Target, a DUF4254 domain-containing protein from Nocardia: MMRAVCGFAGTSDPVLHAAHELAGLHERREQLVPGDTSEIDWQRAHLVCEIDRWVVLRSPRPATTAPMHTESIGAVVDRMAHFAAITYRALACGAEAELRAAQTRLHELACGYDDLVVEVANGARRLPDGPEDDTPENGDAQPSRNRPRTE

Starting design, a 73-residue minibinder: MSRSEKNEKKIDKATEKLKEFVKSYKSGSSKAKEIFEKFEKLFEYAKKGYKNYGALIVVQMYIEFFEKKKKKQ

The two are predicted to dock like this:
């Protein structure tokens, strides 16, 4: 009797689903530039946020001293989709120099993703909160890093 | 089925689609074909390697591209 196992594929379905959608969005984006891409970019941000929420829910809390990675997992996947779309277009067009450069970046990202995920899963690496952390949209979120309050 | 076995099946399926794409590749450019074969290596690496989720993500993205090209035709 086969056990229903919460497998790696099951736990990563949100990431694979988002990757599929991001690839399509990036392909459409390439066709629209320099035109208005704001709707596509909004949808990309939403998908990135979905990935990052899922990662937070499935990851252990890192040690407060663990090193911080520069991008969220969702941001890494979005960059993978960007370069994947570039390589696909460049392959079809015979743009060899662009294809070679983008394929190198895509290969690096794919390998780096696996390394990062292992460290995150082990609690050995901290992630930023995603692209929205660098946009102080809701203003003054107060990290309590080096200024304890006396109030 | 184990989590690793599910991922291997997805990689196998996408690898077969990639092989079909390469076989049907009719561009005369040997440069594009050579670089496309490097994608085959990435997918084969994902199939054989430990910790191959990044390659599976790339495979999933290329499945979307293949499906979109099919619809456009």
């Amino acid at each position: 009797m086969m056990r229903a196992v919460c497998g790696f594929a099951g736990t990563s379905d949100p990431v694979l689903h988002a990757a599929h959608e991001l690839a399509g969005l990036h392909e459409r984006r390439e066709q629209l530039v320099p035109g208005d891409t704001s709707e596509i970019d909004w949808q990309r941000a939403h998908l990135v946020c979905e990935i990052d929420r899922w990662v937070v829910l499935r990851s252990p809390r890192p040690a407060t001293t663990a090193p911080m990675h520069t991008e969220s997992i969702g941001a890494v996947v979005d960059r993978m989709a960007h370069f994947a779309a570039i390589t696909y277009r460049a392959l079809a067009c015979g743009a060899e120099a662009e294809l070679r450069a983008a394929q190198t970046r895509l290969h690096e990202l794919a390998c780096g993703y696996d390394d990062l995920v292992v460290e995150v899963a082990n609690g050995a690496r901290r992630l930023p909160d995603g692209p929205e952390d660098d946009t102080p949209e809701n203003g003054d979120a107060q990290p309590s890093r080096n200024r304890p309050r006396t109030e | 089925m184990s989590r690793s076995e599910k991922n291997e099946k997805k990689i196998d399926k996408a690898t077969e689609k990639l092989k079909e794409f390469v076989k049907s590749y009719k561009s005369g450019s040997s440069k594009a074909k050579e670089i496309f074969e490097k994608f085959e290596k990435l997918f084969e690496y994902a199939k054989k390697g430990y910790k191959n989720y990044g390659a599976l993500i790339v495979v999933q993205m290329y499945i979307e591209f293949f499906e979109k090209k099919k619809k456009k035709q």

The site is mostly helical. Target Val15, Leu16, Val77, Met80 and several alanines form a nonpolar surface, with His20, Glu27, Tyr88 and Asp114 around it. The binder lays its third helix here through Ile57, Met61 and Phe65, while its second helix meets target Leu99, Arg100 and Gln103. All structures and binding outcomes here are computed, and none comes from an assay. Each candidate is made from the template, meaning the best design so far, and mutations always refer to the binder.

Relative to the starting template, F21W+K38M+F65Y makes a poorer predicted binder. Binder Phe65 had rested on target Ala23, Ala84, Ala85 and Tyr88, where an added hydroxyl may be hard to accommodate. The candidate has no reliable pose, so the three mutations cannot be told apart.

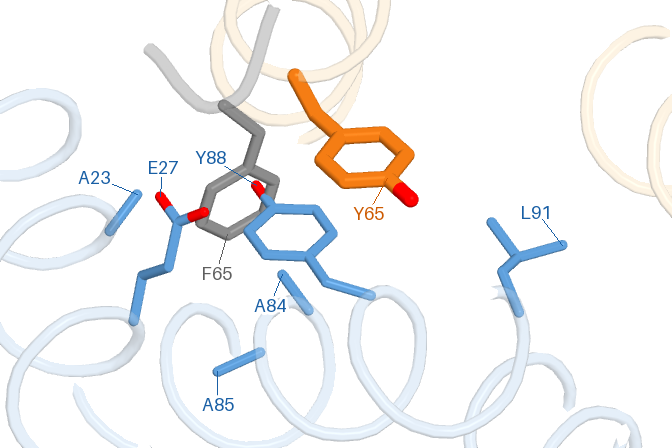
F65Y near target Ala23, Ala84 and Tyr88, with the old side chain gray, the new one orange and target residues blue. In every panel, a dashed line is a polar contact in that particular model; only those that persist from model to model count as bonds in the text.

Per the model, F39Q+K51T+F66I probably lowers affinity. In the template, binder Phe39 lies against target Thr87, Gln103 and Leu106, and binder Phe66 against target Tyr88. Removing both rings plausibly costs nonpolar packing, though the new contacts are uncertain.

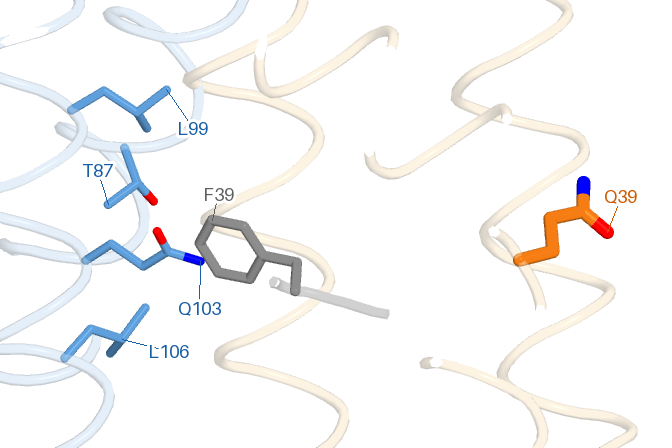
F39Q, laid onto the template's pose, near target Thr87, Gln103 and Leu106.

For K6E+N7V+G54S+F65L, the prediction is that binding holds, and the template stays. Binder Ser54 keeps the backbone hydrogen bond to target Asp114 and adds another, while binder Leu65 reaches the same partners as the phenylalanine. However, the pose shifts and binder Tyr62 loses its hydrogen bonds to target Thr87 and Tyr88, so gains and losses may cancel.

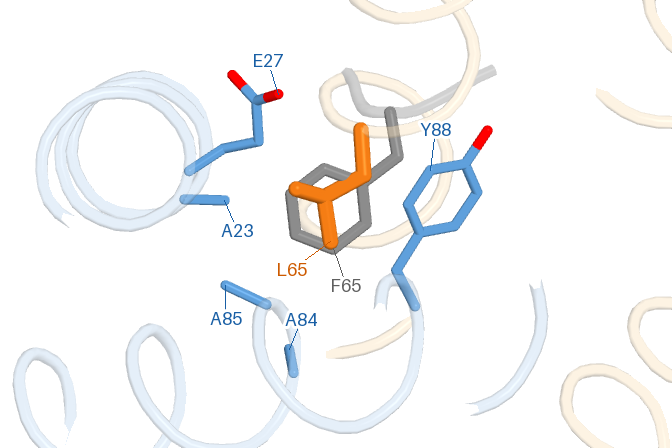
F65L among target Ala23, Glu27, Ala84, Ala85 and Tyr88.

Against the template, G54I+E64T+K68W gives a far poorer predicted binder, with no dependable pose. Binder Gly54 had brought its backbone close enough to bond with target Asp114, and a branched isoleucine may obstruct that approach. The hydrogen bond from binder Glu64 to target His20 is also at risk.

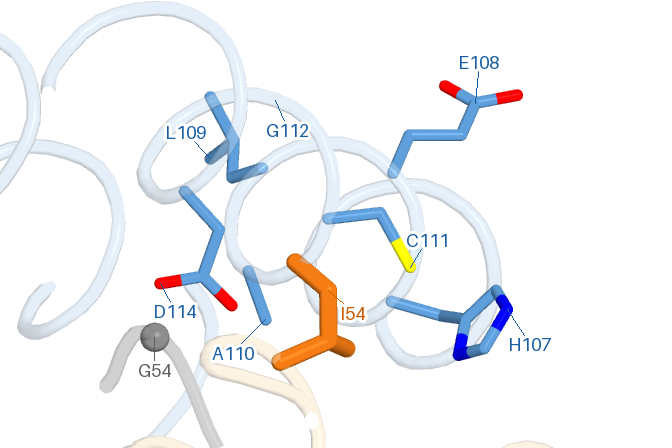
G54I, laid onto the template's pose, near target Ala110 and Asp114.

According to the model, K6E+Y53K+Q60M+E64N probably boosts affinity, and this candidate becomes the template. Binder Asn64 hydrogen-bonds to the backbone of target His20 and Gly24, suggesting that a short amide fits closer to this helix than glutamate does. Binder Met60 gives up a hydrogen bond to His20 but offers target Leu16 a nonpolar partner. Binder Lys53 leaves Leu16 while keeping target Tyr113 and Asp114. No single mutation can be credited.

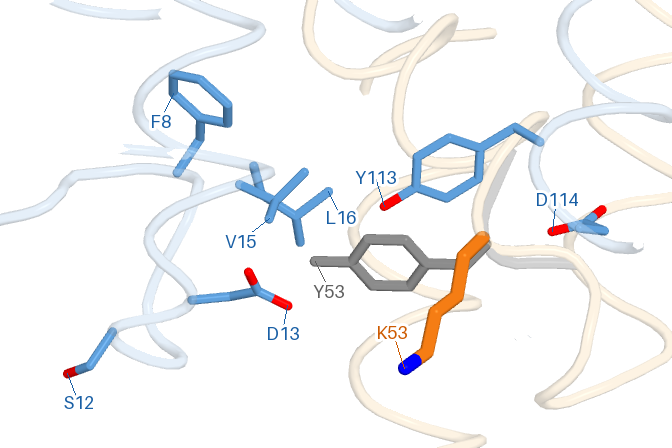
Y53K near target Leu16, Tyr113 and Asp114.

With E6D+E34D+K51Y+V58T, computed binding worsens greatly. Binder Val58 had touched target Leu106, and threonine puts a hydroxyl into that nonpolar contact. This is only a possible cause, since the model cannot place the candidate with confidence.

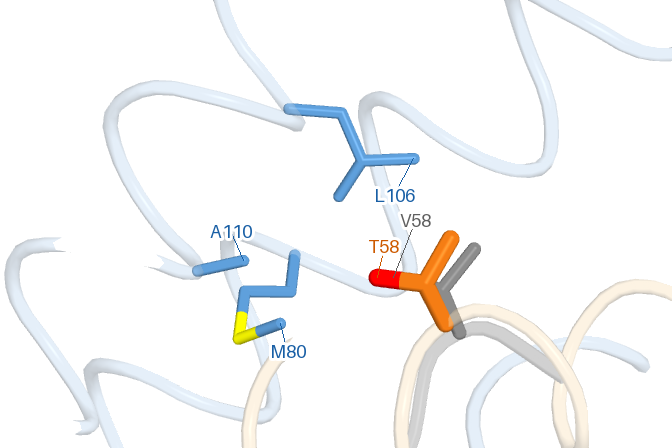
V58T near target Met80, Leu106 and Ala110.

Compared with the template, A32L+E34Y+F65L yields a weaker predicted binder. Binder Leu32 and Tyr34 only graze the target, and Leu65 no longer reaches target Ala85. Binder Tyr62 again loses its hydrogen bonds to target Thr87 and Tyr88, and the packing gained nearby apparently does not compensate.

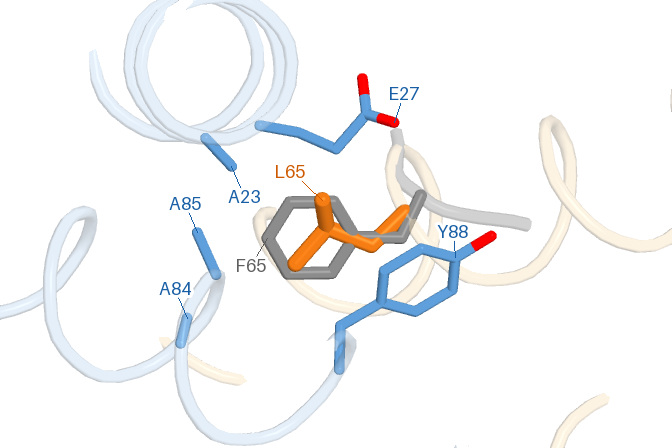
F65L beside target Ala23, Ala84, Ala85 and Tyr88.

The model suggests that K10F+N52S+G54H lowers affinity sharply, and it finds no trustworthy pose. Binder Lys10 and Asn52 had been marginal to the interface. Suspicion therefore falls on His54, which puts a ring where the binder's backbone approaches target Asp114.

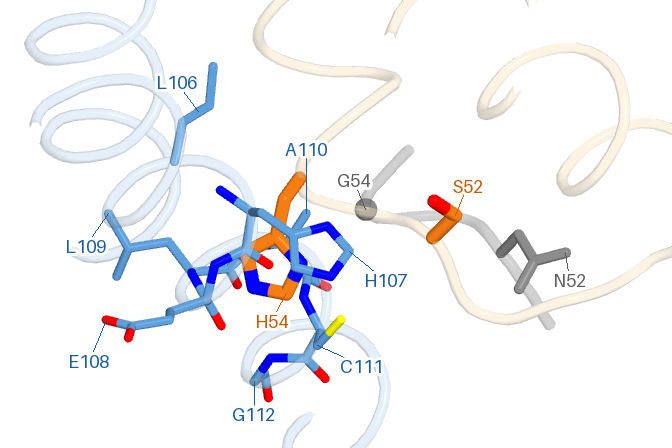
G54H+N52S, laid onto the template's pose, near target His107, Ala110 and Cys111.

The computed consequence of S27K+K38Q+L42K is that binding worsens. None of the new side chains holds a contact, whereas binder Lys38 had skimmed target Arg100 and Gln103, and binder Leu42 target His107. The pose moves, parting binder Ile35 from target Leu99 and binder Phe39 from target Thr87. A charge replacing leucine may unsettle the second helix.

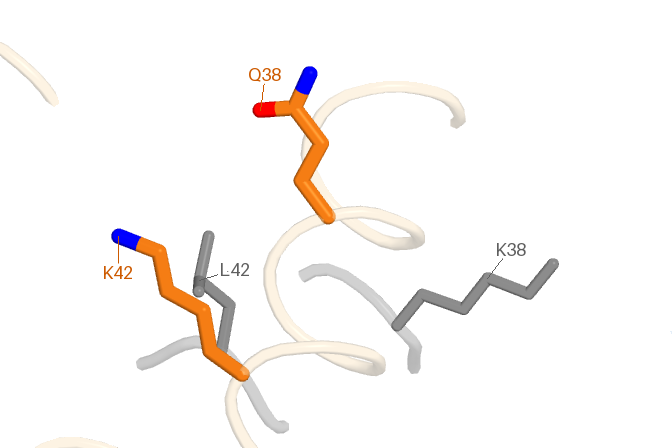
K38Q+L42K, with the old binder laid onto the new pose and no target residue near enough to draw.

Relative to the template, G54Y+V58M+F65R+K69Q makes a much poorer predicted binder. No convincing pose emerges, but the old contacts suggest trouble at both ends of the third helix. Tyrosine adds bulk near target Asp114, and arginine brings charge onto target Ala23, Ala84 and Ala85.

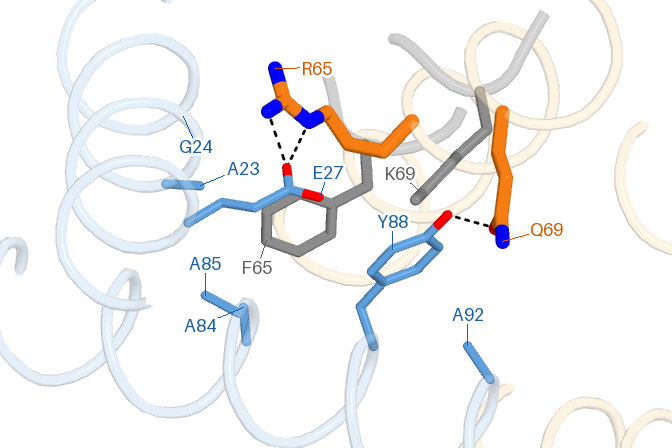
F65R+K69Q near target Ala23, Glu27, Ala84 and Tyr88.

Per the model, R3P+F39M+L56Q probably raises affinity, and all three mutations enter the template. Binder Met39 keeps target Gln103 and trades Thr87 for Leu91, perhaps a better match for a flexible nonpolar chain. Binder Gln56 largely withdraws from target Leu16, and binder Pro3 just brushes target Gly10. These contacts explain the gain only in part.

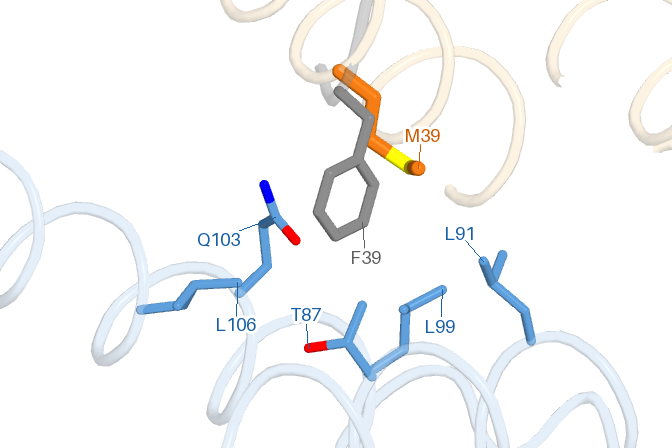
F39M near target Thr87, Leu91 and Gln103.

For S24A+G54S+Y62L+F65L, predicted binding falls steeply. Binder Ser54 adds hydrogen bonds to target Ala110 and Asp114, but binder Leu62 has no lasting contact and Leu65 lacks the backbone bond to target Tyr88. The pose shifts, and binder Glu67 loses its bond to target His20. New bonds at one end of the helix seem unable to offset losses at the other.

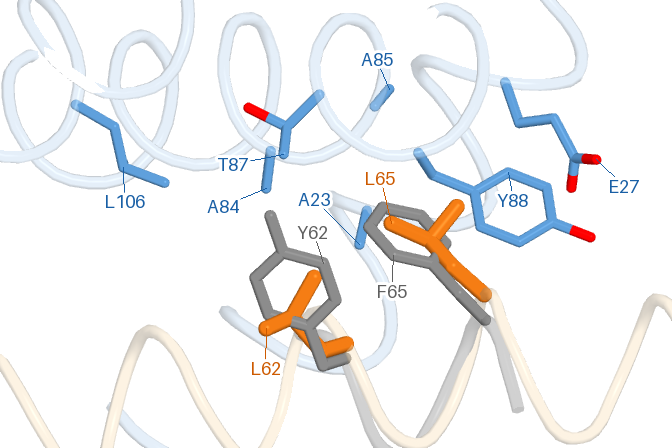
F65L+Y62L near target Ala84, Thr87 and Tyr88.

Set against the template, I57L+V58T+F65W gives a far weaker binder in the model. Binder Trp65 lies on target Tyr88 and Leu91, leaving the alanine patch, for which it may be too large. Binder Leu57 loses target Val77 and picks up Thr11 and Leu16, while binder Thr58 still meets target Leu106. New contacts from the binder's first helix do not rescue the candidate.

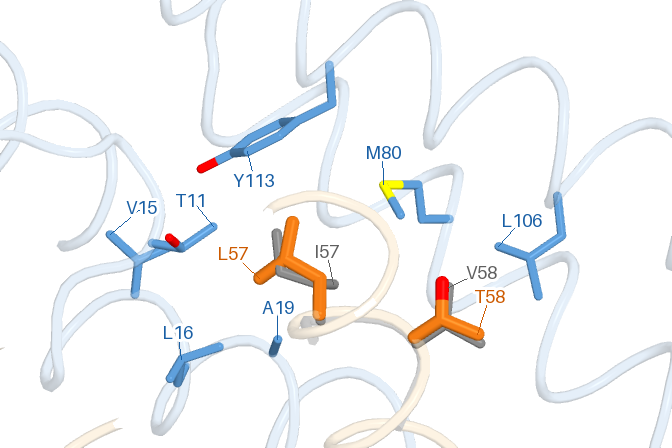
I57L+V58T near target Val15, Leu16, Met80 and Leu106.

By the model's estimate, Y25T+K53P+F65L probably reduces affinity. Binder Thr25 loses the tyrosine's contact with target Leu91. Binder Pro53, having no backbone NH to donate, loses the hydrogen bond to target Asp114. Binder Leu65 keeps its packing but not the backbone bond to target Tyr88, so each mutation could contribute.

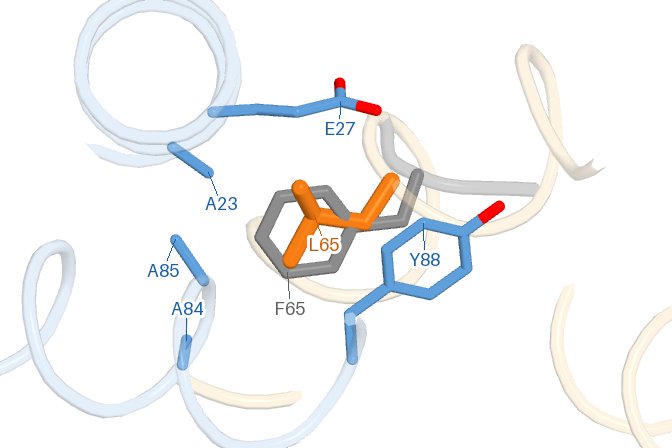
F65L against target Ala23, Glu27, Ala85 and Tyr88.

With Y25F+K38Y+M61A+F65H, modelled binding worsens greatly. Binder Met61 had spanned target Ala19, Ala23, Met80, Ala81 and Ala84. Alanine reaches only Ala81, probably leaving a hollow at the center of the interface, and binder His65 also loses Ala23 and Ala84. A new hydrogen bond from binder Tyr38 to target His107 is not enough.

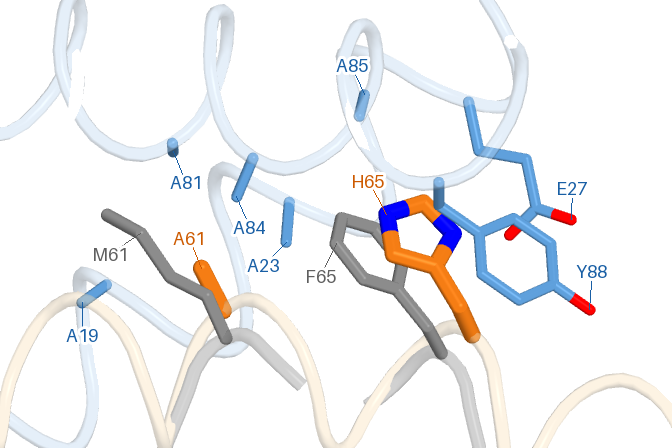
F65H+M61A near target Ala19, Ala23, Ala81 and Ala84.

Relative to the template, E6H+Y25K+K53E makes a better predicted binder, which becomes the new template. Binder position 25 moves from target Leu91 to Ala92, binder Ile35 takes up Leu91, and binder Tyr62 gains a hydrogen bond to the backbone of target Ala84. Binder Glu53 keeps its contacts despite the like charge of target Asp114, and binder His6 has no stable partner. The gain may come from these rearrangements, as charge pairing at Asp114 does not explain it.

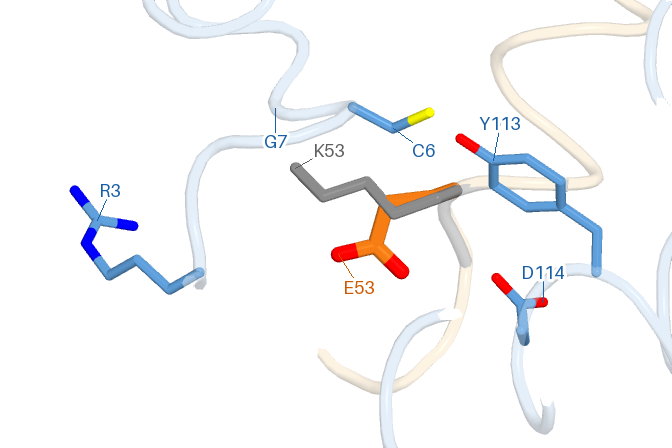
K53E near target Arg3, Tyr113 and Asp114.

The model indicates that E53Q+G54S+I63A+K72M probably lowers affinity by a wide margin. Binder Gln53 leaves target Tyr113 and Asp114 for Gly10 and Thr11, and binder Met72 drops the contact with target Gln31. Binder Ser54 again adds hydrogen bonds, yet the pose again shifts, here taking binder Phe21 off target Tyr88, Leu91 and Ala92.

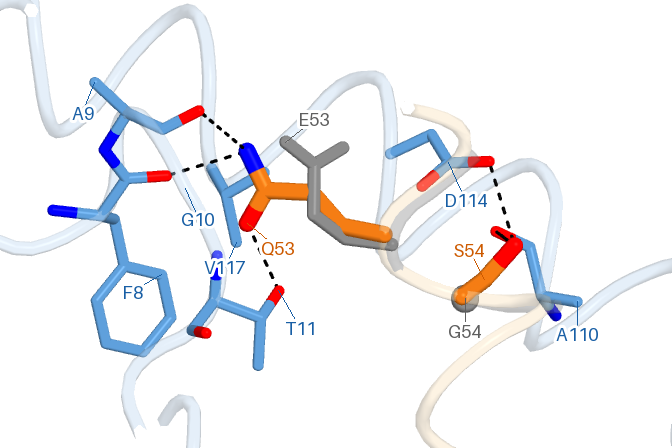
E53Q+G54S near target Gly10, Thr11, Ala110 and Asp114.

The predicted effect of P3A+F36Y+N52K is that binding becomes far worse. Binder Lys52 gains packing against target Asp114, while binder Ala3 and Tyr36 make no persistent contact. In the altered pose, binder Lys51 loses its salt bridge to target Asp115, and binder Tyr62 its bond to target Ala84. The damage looks indirect, and its source is unclear.

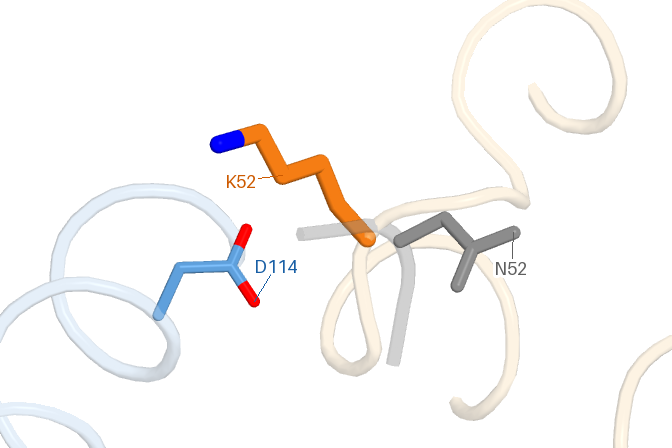
N52K beside target Asp114.

Compared with the template, E53L+I57K+E67R produces a much poorer predicted binder, without a reliable pose. Binder Ile57 had nestled among target Val15, Val77, Met80 and Tyr113, where burying a lysine is likely costly. Replacing binder Glu67 may also break its hydrogen bond to target His20.

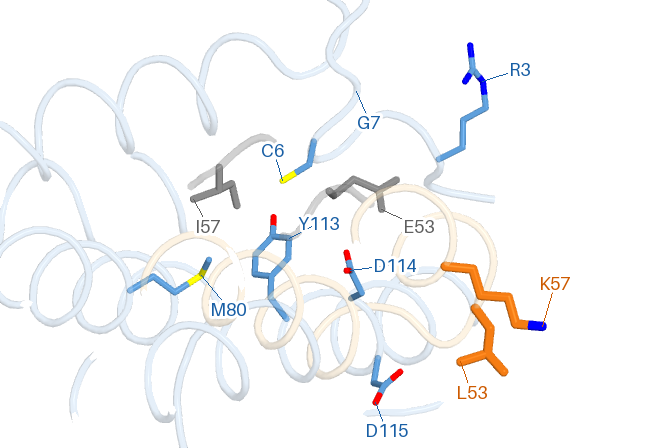
I57K+E53L, laid onto the template's pose, near target Met80, Tyr113 and Asp114.

The best design overall is the template formed by E6H+Y25K+K53E. It differs from the start by R3P+K6H+Y25K+F39M+Y53E+L56Q+Q60M+E64N and is predicted to bind far better, with a confidently modelled interface.

Final design: MSPSEHNEKKIDKATEKLKEFVKSKKSGSSKAKEIFEKMEKLFEYAKKGYKNEGAQIVVMMYINFFEKKKKKQ

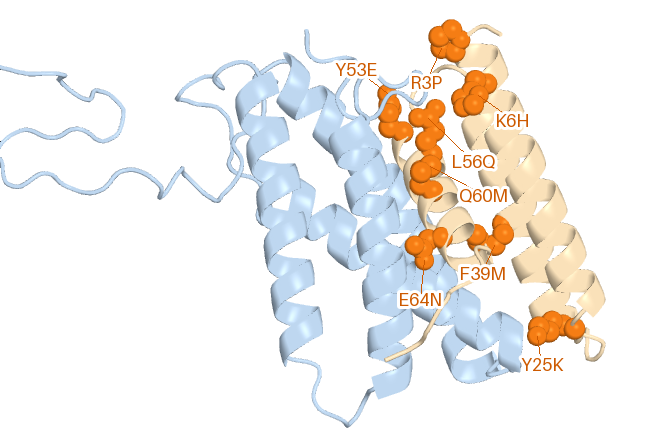
The final complex, with the target pale blue, the binder pale orange and side chains that differ from the start as orange spheres.

The predictions favor a binder whose third helix presents a closely fitted nonpolar face, though mutations came in groups and each preference is an inference. Binder Ile57 fits against target Val15, Val77, Met80 and Tyr113, and binder Val58 against target Leu106. Binder Met61 and Phe65 cover the target's alanine patch, while binder Phe21, Tyr62 and Phe66 gather around target Tyr88. Phenylalanine looks safest at binder position 65, where leucine is tolerated in one candidate but appears in no improvement.

Polar contacts appear to hold the ends of that helix. At one end, the backbone of binder residues 53 and 54 bonds to target Asp114, and binder Lys51 pairs with target Asp115. At the other, binder Asn64 bonds to the backbone of target His20 and Gly24, and binder Glu67 to His20. Binder position 53 accepts either charge, while position 54 does best as glycine. Methionines at binder positions 39 and 60 accompany predicted gains.

The predictions argue against bulk at binder position 54, proline at 53, charge at 57, threonine at 58, a short side chain at 61, and larger or more polar residues at 65. They also disfavor adding local hydrogen bonds when the rest of the binder is pulled off its existing contacts.